Mutating a nanobody against a RelE/StbE family toxin

The target is an addiction module toxin of the RelE/StbE family, from Pseudomonadota.

Target sequence: MTPVWTPRALEDIAEVISYLAAENLQAADDLLARSLDLVEGTLVSQPNVGRPGRVEGTREAVVSPSYILVYRVTAHQIEILAFRHTSRLWPDQF

Starting nanobody, numbered sequentially along the chain: QVQLVESGGGLVQVGGSLRLSCVVSGSILWLLGIGWYRQAPGKRREMVADIKFGRPPNYAGSVKGRFTISRDNAKKTSYLQMNNVKPEDTGVYYCRLKFGGDYWGQGTQVTVSS

Modelled complex:
């Protein structure tokens, strides 16, 4: 099962990591490492480990206390839909 | 601390090929993006190619179709494959990481001879 990042998710993680790196390189490094370990490790082996998402058809996995990864499991893929701060408003769909 | 070390430069004949390497240490942020730049004597440093997470590589028009950027995540290395080189490709080649700061390697000289 192969992880695939949507354009939104790529923009999300790049933006978050860039913002954090300007203030704390180690924190940015740690967050990116956690994110990649989750996507390429945990989700590949246990696609349903995340909770059912707030948007129908999605799941949510916690990356850190402040950040959640929104994803969808299909027959052949794990689709990474967004990378969001826990306090952000959610859209109706991804 | 973040370090970028270029290697693989040297003398190459017009029409020849050369592969440059950039080894990155001290951070994994280069996985989000890394670029190659070059500077000929008396000229400004210019972008040659970059590769960003999840996006196709981007190339300067002068090298498109001749150069290929790639990376090997296990070796923490970016490569710039230079094919069909031209005299105007002569210069010092640098890799760059612009996350967590603005980091450059010390460069590797490429000289294209006829």
């Amino acid at each position: 099962m192969t992880p695939v990042w949507t354009p939104r998710a790529l923009e999300d993680i790049a933006e978050v990591i860039s913002y954090l790196a300007a203030e704390n390189l180690q924190a940015a490094d740690d967050l990116l490492a956690r994110s990649l370990d989750l996507v390429e490790g945990t989700l590949v082996s246990q696609p349903n480990v995340g909770r059912p998402g707030r948007v129908e058809g999605t799941r949510e996995a916690v990356v850190s206390p402040s950040y959640i990864l929104v994803y969808r499991v299909t027959a052949h893929q794990i689709e990474i839909l967004a990378f969001r701060h826990t306090s952000r408003l959610w859209p109706d769909q991804f | 601390q973040v370090q970028l070390v270029e290697s693989g430069g040297g003398l190459v004949q017009v029409g020849g090929s050369l592969r440059l390497s950039c080894v990155v240490s001290g951070s994994i942020l280069w996985l989000l993006g890394i670029g190659w730049y070059r500077q000929a004597p008396g000229k400004r440093r210019e972008m040659v190619a970059d590769i960003k997470f999840g996006r196709p590589p981007n190339y300067a028009g002068s090298v498109k179709g001749r150069f290929t950027i790639s990376r090997d995540n296990a070796k923490k290395t970016s490569y710039l494959q230079m094919n069909n080189v031209k005299p105007e490709d002569t210069g010092v080649y640098y890799c760059r990481l612009k996350f967590g700061g603005d980091y450059w390697g010390q460069g590797t000289q490429v000289t294209v001879s006829s």

All structures and effects on binding described here are computed predictions, not measurements.

Variant 1. The starting design, which is the first parent, receives I28->N, F53->Y and G54->Y, and predicted binding is reduced. In the parent, I28 of CDR1 lies against target D29, L32 and A33, and its backbone forms a hydrogen bond to D29. In CDR2, F53 rests on target W5, L10 and L36, while G54 grazes L10. The variant cannot be placed reliably on the target. Asparagine and the tyrosine hydroxyl at 53 bring polar groups to largely hydrophobic surfaces, and tyrosine at 54 adds a ring where there was no side chain. Any of these could be responsible, and none is kept.

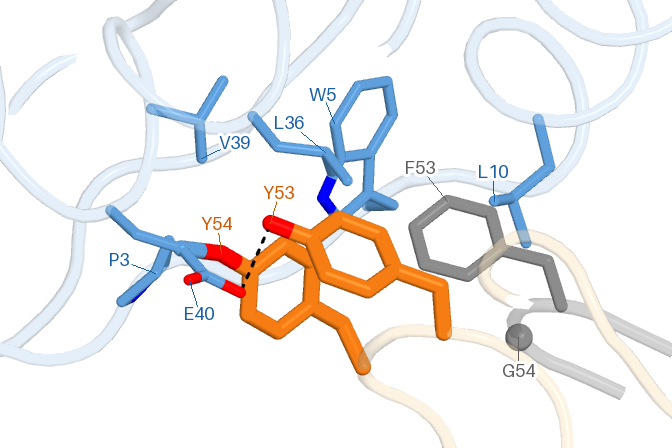
F53->Y and G54->Y near target W5, L10, L36 and E40, with old side chains in gray, new ones in orange and target residues in blue. Here and below, any dashes link polar atoms that lie close in one sampled model; only those that persist from model to model count as bonds in the text.

Variant 2. G54->T alone gives a predicted loss. The slight contact of glycine with target L10 gives way to an uncertain binding mode, and the parent stays. Glycine takes up little room and permits backbone angles that are difficult for other residues, especially beta-branched ones such as threonine. The CDR2 turn may need that flexibility or that small size, which could also have contributed to the result of variant 1.

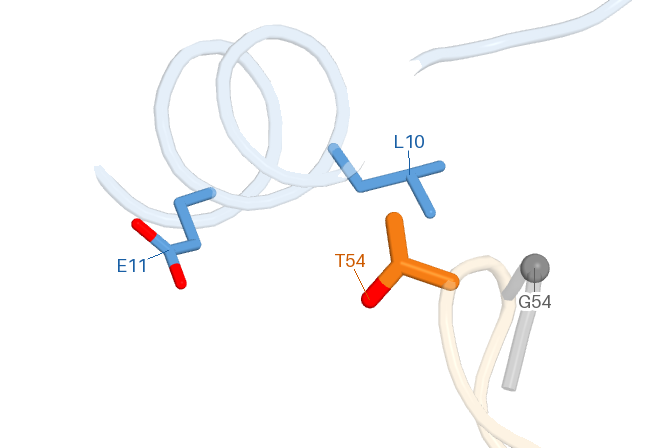
G54->T laid onto the parent's pose, near target L10 and E11.

Variant 3. The pair F53->M and G54->F is computed to be unfavorable. Methionine is hydrophobic and could in principle occupy the surface that F53 covers on target W5, L10 and L36, but no dependable arrangement of the complex emerges. Because G54 again acquires a side chain next to target L10, this variant says little about methionine itself. Both mutations are dropped.

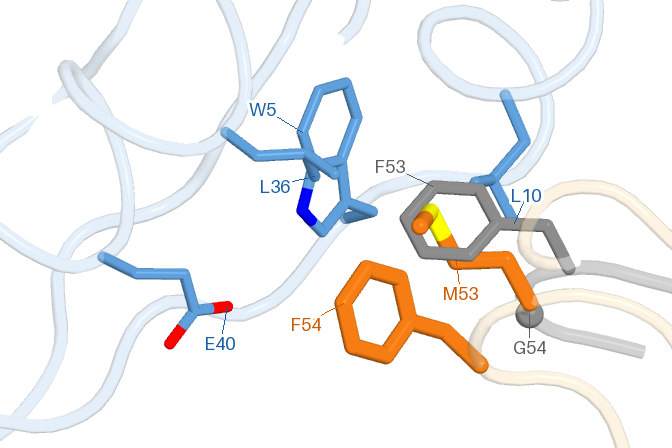
F53->M and G54->F with target W5, L10, L36 and E40.

Variant 4. With G54->L, R55->G and G100->L, predicted binding is reduced. All three parent residues lie at the fringe of the interface: G54 beside target L10, R55 beside E11, and G100 of CDR3 beside A21 and L25. Leucines might extend these faint contacts, yet the variant has no well-defined position on the target. Replacing the glycines may crowd the interface or strain the loops, although the mutations cannot be separated. Polar, aromatic and aliphatic replacements of G54 have now all accompanied predicted losses, and the parent is retained.

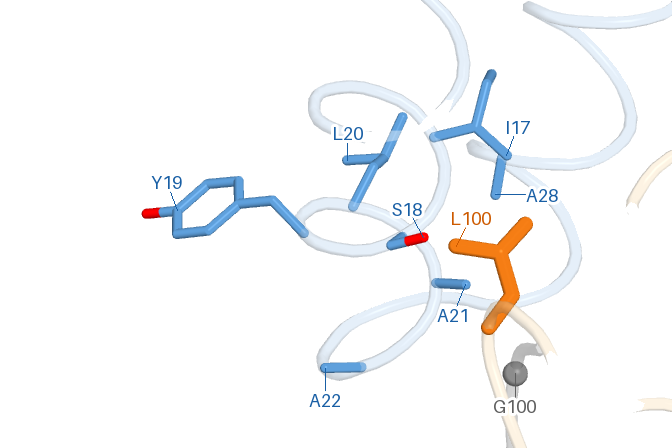
G100->L laid onto the parent's pose, among target residues including I17, S18, A21 and A22.

Variant 5. F99->S leaves predicted binding essentially unchanged. In the parent this CDR3 phenylalanine only brushes target S18, and serine does the same. Exchanging a large aromatic ring for a small polar group makes little difference, which suggests that the ring contributes little in this parent. With no advantage to the mutation, F99 stays.

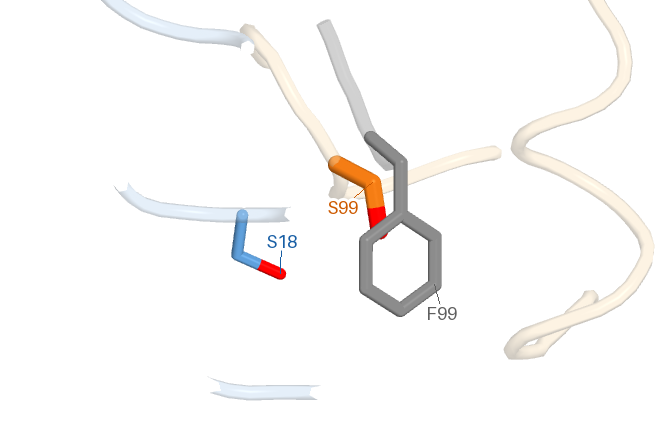
F99->S beside target S18.

Variant 6. A predicted loss follows W30->D. The CDR1 tryptophan has no consistent contact with the target, yet with aspartate in its place the whole binding mode becomes uncertain. Direct contacts do not explain this. The tryptophan may support the loop that presents binder I28, L29 and L32, or a negative charge may be unwelcome near an acidic stretch of the target. The parent keeps W30.

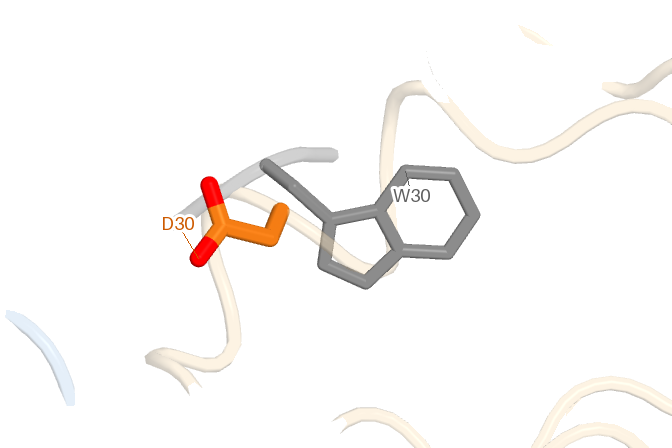
W30->D, with no target residue close enough to be drawn.

Variant 7. Combining L29->Y with F53->L reduces predicted binding. Binder L29 normally nestles among L25, A28 and L32 of a target helix, while F53 covers target W5, L10 and L36. The variant yields no trustworthy model of either contact. Tyrosine may be too long or too polar for the site at 29, and leucine offers less surface than phenylalanine at 53. This variant alone cannot distinguish the two effects, and it is set aside.

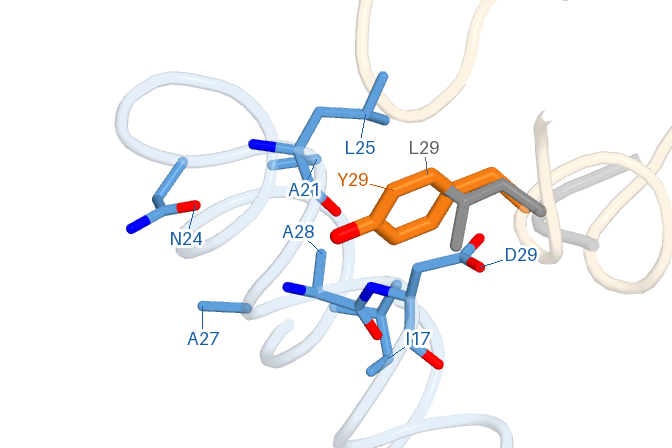
L29->Y laid onto the parent's pose, near target I17, A21, L25, A28 and D29.

Variant 8. R55->Q improves predicted binding. The CDR2 arginine makes only glancing contact with target E11, and the glutamine has no persistent partner, so no new contact accounts for the gain. Despite their opposite charges, R55 and E11 do not appear to form a useful salt bridge. A shorter, neutral side chain may simply be easier to accommodate at this edge. The variant becomes the parent, and Q55 is carried forward.

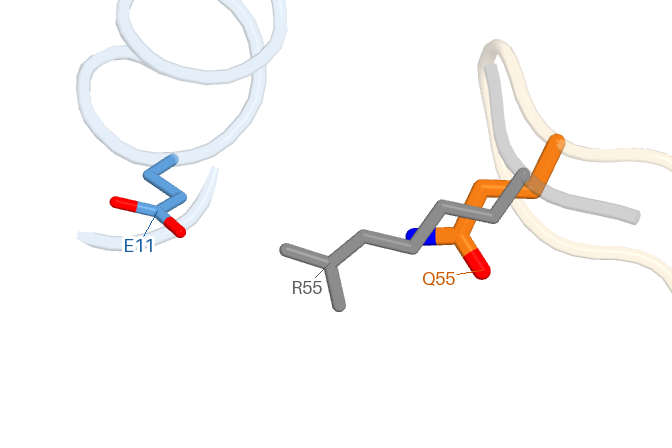
R55->Q near target E11.

Variant 9. F53->L together with F99->L gives a large predicted gain. L53 retains the contacts of phenylalanine with target W5 and L36, though not the one with L10. In CDR3, the faint contact of F99 with target S18 is replaced by packing of L99 against A14. The smaller leucine at 53 may let CDR2 settle more comfortably, while the leucine at 99 finds a nonpolar patch on the helix, but neither mutation is isolated. Since F53->L was also present in variant 7, the loss there now looks more likely to reflect L29->Y, although the parents differ. Both leucines pass into the new parent.

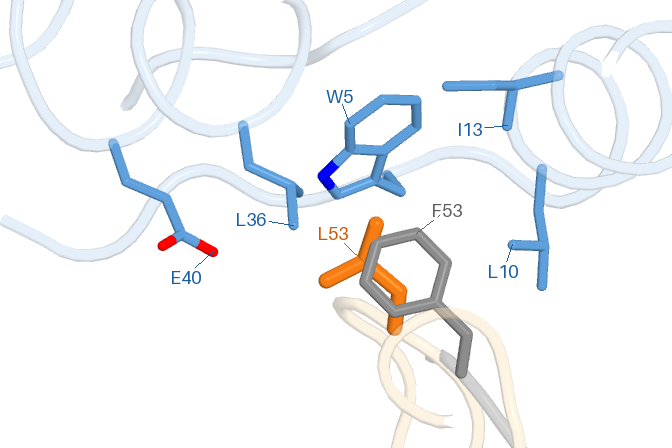
F53->L with target W5, L10, I13, L36 and E40.

Variant 10. I28->Y and Q55->E are computed to be strongly unfavorable. In the current parent, I28 still lies on target D29, L32 and A33 with its backbone hydrogen bond to D29, and Q55 now rests against target L10. After mutation the nanobody has no reliable placement. Tyrosine may be too bulky for the close approach to the helix, and glutamate would put a negative charge by the hydrophobic L10 and the acidic E11 of the target. Either explanation is plausible, and the parent is unchanged.

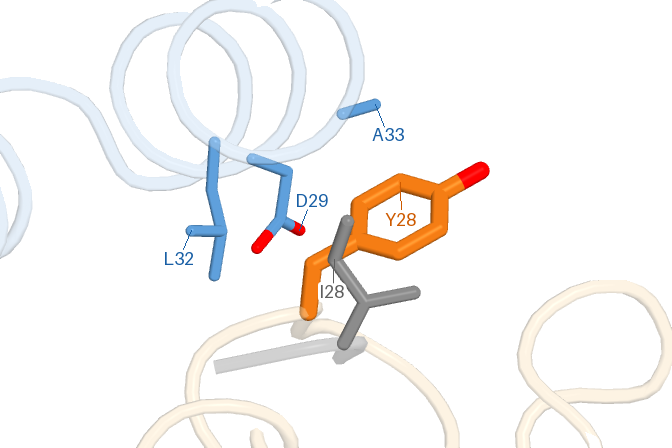
I28->Y beside target D29, L32 and A33.

Variant 11. After P56->S, predicted binding is about the same. Neither proline nor serine at this CDR2 position keeps up a contact with the target. Elsewhere, binder L53 picks up target L10 and binder L99 picks up I17, but these additions bring no clear benefit. The rigidity of proline seems dispensable here, and extra contacts do not necessarily make a better design. P56 is retained.

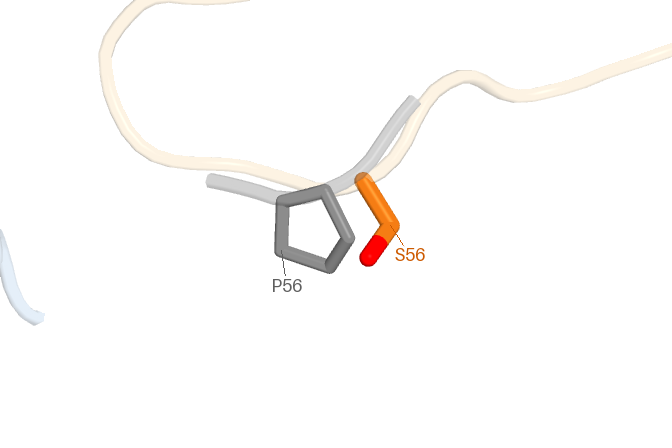
P56->S, which has no target residue near enough to be shown.

Variant 12. The mutations K52->P, L99->F and G101->S produce a predicted gain. K52 of CDR2 lies against target L10, whereas proline hardly reaches it. F99 packs against target A14 just as leucine does, and position 101 of CDR3 stays clear of the target as either glycine or serine.

The more telling changes occur at other residues. Binder L53 gains contact with target L10, and the backbone of G54 forms a hydrogen bond with the backbone of target W5. Meanwhile binder L29 loses target A28, and Q55 leaves target L10. Proline restricts the backbone and may hold CDR2 in a shape suited to pairing with W5, although the gain belongs to the three mutations together. The return of phenylalanine at 99 also hints that L53 mattered more than L99 in variant 9. This variant becomes the parent.

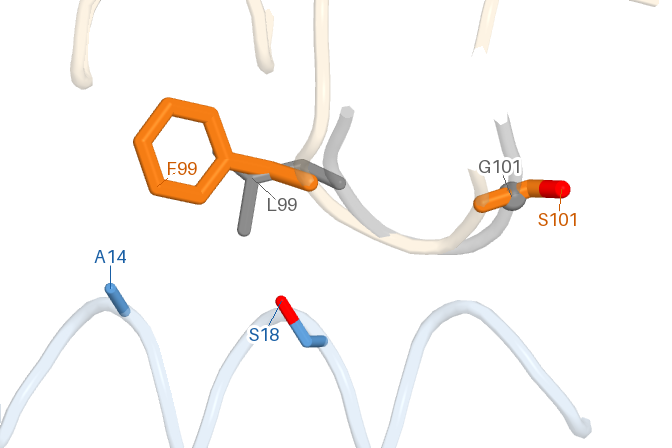
L99->F and G101->S near target A14 and S18.

Variant 13. Binder L32->P sharply reduces predicted binding. In the parent, this CDR1 leucine bridges target I17 and target L32, which lie on different helical segments. With proline, the complex can no longer be modelled with confidence. Proline has less reach, lacks a backbone NH and constrains the loop, so it probably removes hydrophobic packing and may distort CDR1 as well. The leucine stays.

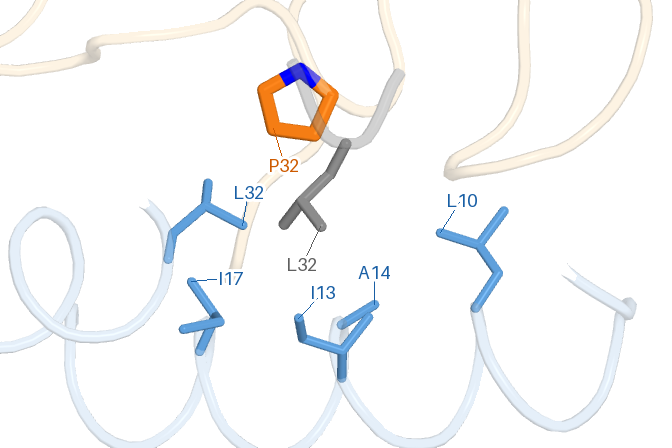
Binder L32->P laid onto the parent's pose, with target L10, I13, A14, I17 and L32.

Variant 14. On its own, I28->Y causes a large predicted loss. The packing of isoleucine on target D29, L32 and A33 and its backbone hydrogen bond to D29 give way to an unresolved binding mode. This mutation could therefore account for variant 10 without any effect from Q55->E. Considered alongside the asparagine in variant 1, it suggests that the site suits a compact, nonpolar side chain that lets the backbone approach D29. I28 is kept.

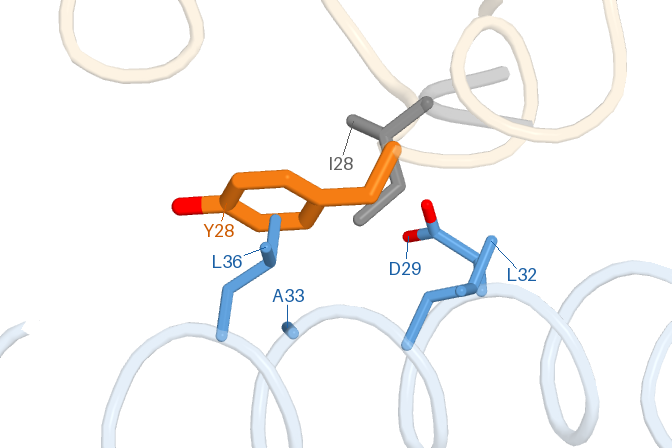
I28->Y with target D29, L32, A33 and L36.

Variant 15. Predicted binding is greatly reduced by L29->W. In this parent, binder L29 fits between target I17 and L25, whereas the tryptophan variant finds no convincing fit. Tryptophan is hydrophobic too, so size and shape are the likelier problem. Both aromatic residues tried here, tyrosine and tryptophan, accompany losses, as would be expected if the space suits leucine but not a large, rigid ring. The parent stands.

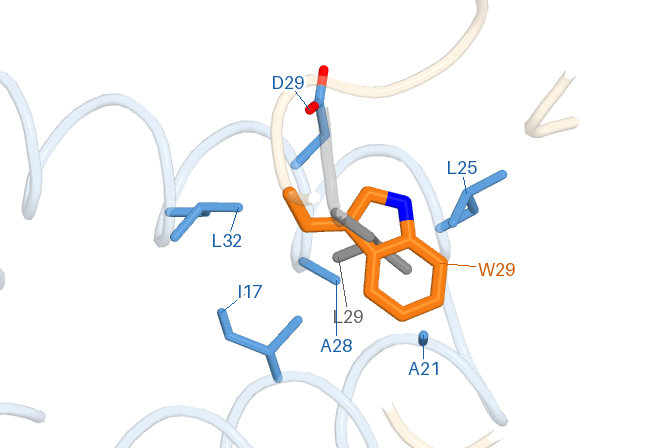
L29->W among target I17, A21, L25, A28, D29 and L32.

Variant 16. The CDR1 mutations G26->D, L31->S and L32->I are computed to be highly unfavorable. In the parent, G26 skims target L25 and D29, L31 rests on target L36, and binder L32 meets target I17 and L32. The variant's position on the target is uncertain. Aspartate may repel target D29, serine gives up hydrophobic surface, and isoleucine branches closer to the backbone than leucine and may fit differently. Their separate contributions are unknown, and none is carried forward.

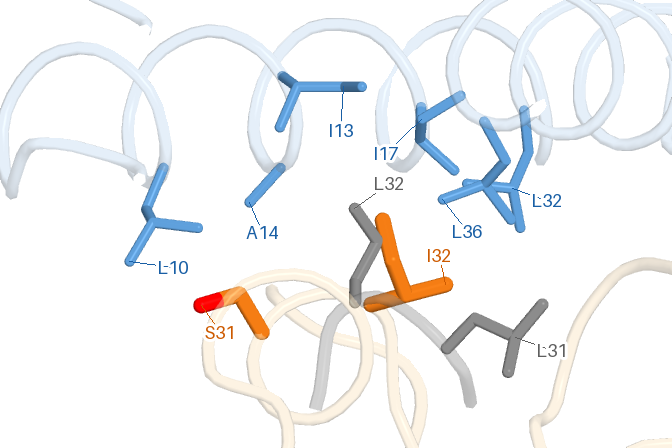
Binder L32->I and L31->S with target L10, I13, A14, I17, L32 and L36.

The best design overall is variant 12. It differs from the start by K52->P, F53->L, R55->Q and G101->S, with position 99 restored to phenylalanine. Its predicted binding is greatly improved over the start, and its interface is modelled with confidence.

Final sequence: QVQLVESGGGLVQVGGSLRLSCVVSGSILWLLGIGWYRQAPGKRREMVADIPLGQPPNYAGSVKGRFTISRDNAKKTSYLQMNNVKPEDTGVYYCRLKFGSDYWGQGTQVTVSS

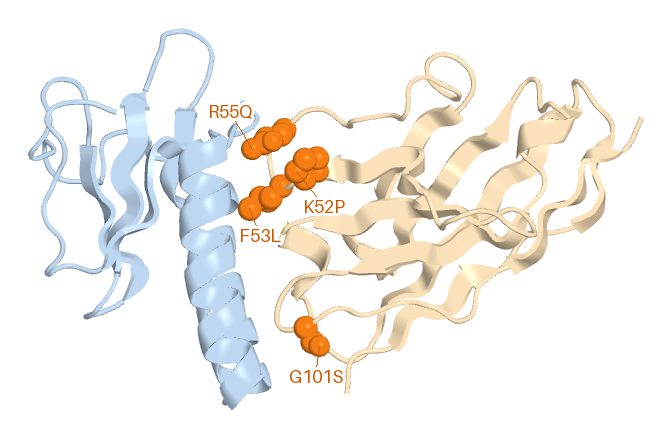
The final complex, with the target in pale blue, the binder in pale orange and the side chains that differ from the start as orange spheres.

Against this target, the predictions favor medium-sized aliphatic side chains on a hydrophobic helical surface, with hydrogen bonds around its edge. CDR1 supplies much of the packing: I28 on target D29, L32 and A33, L29 on target I17 and L25, L31 on target L36, and L32 on target I17 and L32. Binder S27 lies against target L25 and joins the backbone of I28 in hydrogen bonding to target D29.

In CDR2, the favored arrangement has proline at 52, leucine at 53 on target W5, L10 and L36, and glycine at 54 pairing with the backbone of W5. A neutral glutamine at 55, preferred over arginine, also hydrogen bonds to that backbone. In CDR3, either phenylalanine or leucine at 99 can cover target A14, and the backbone of G100 forms a hydrogen bond to target S18.

The predictions argue against large aromatic residues at binder positions 28 and 29, proline at 32, aspartate in place of W30, and replacement of G54. On the weaker evidence of combined mutations, they also favor keeping G26, L31 and G100.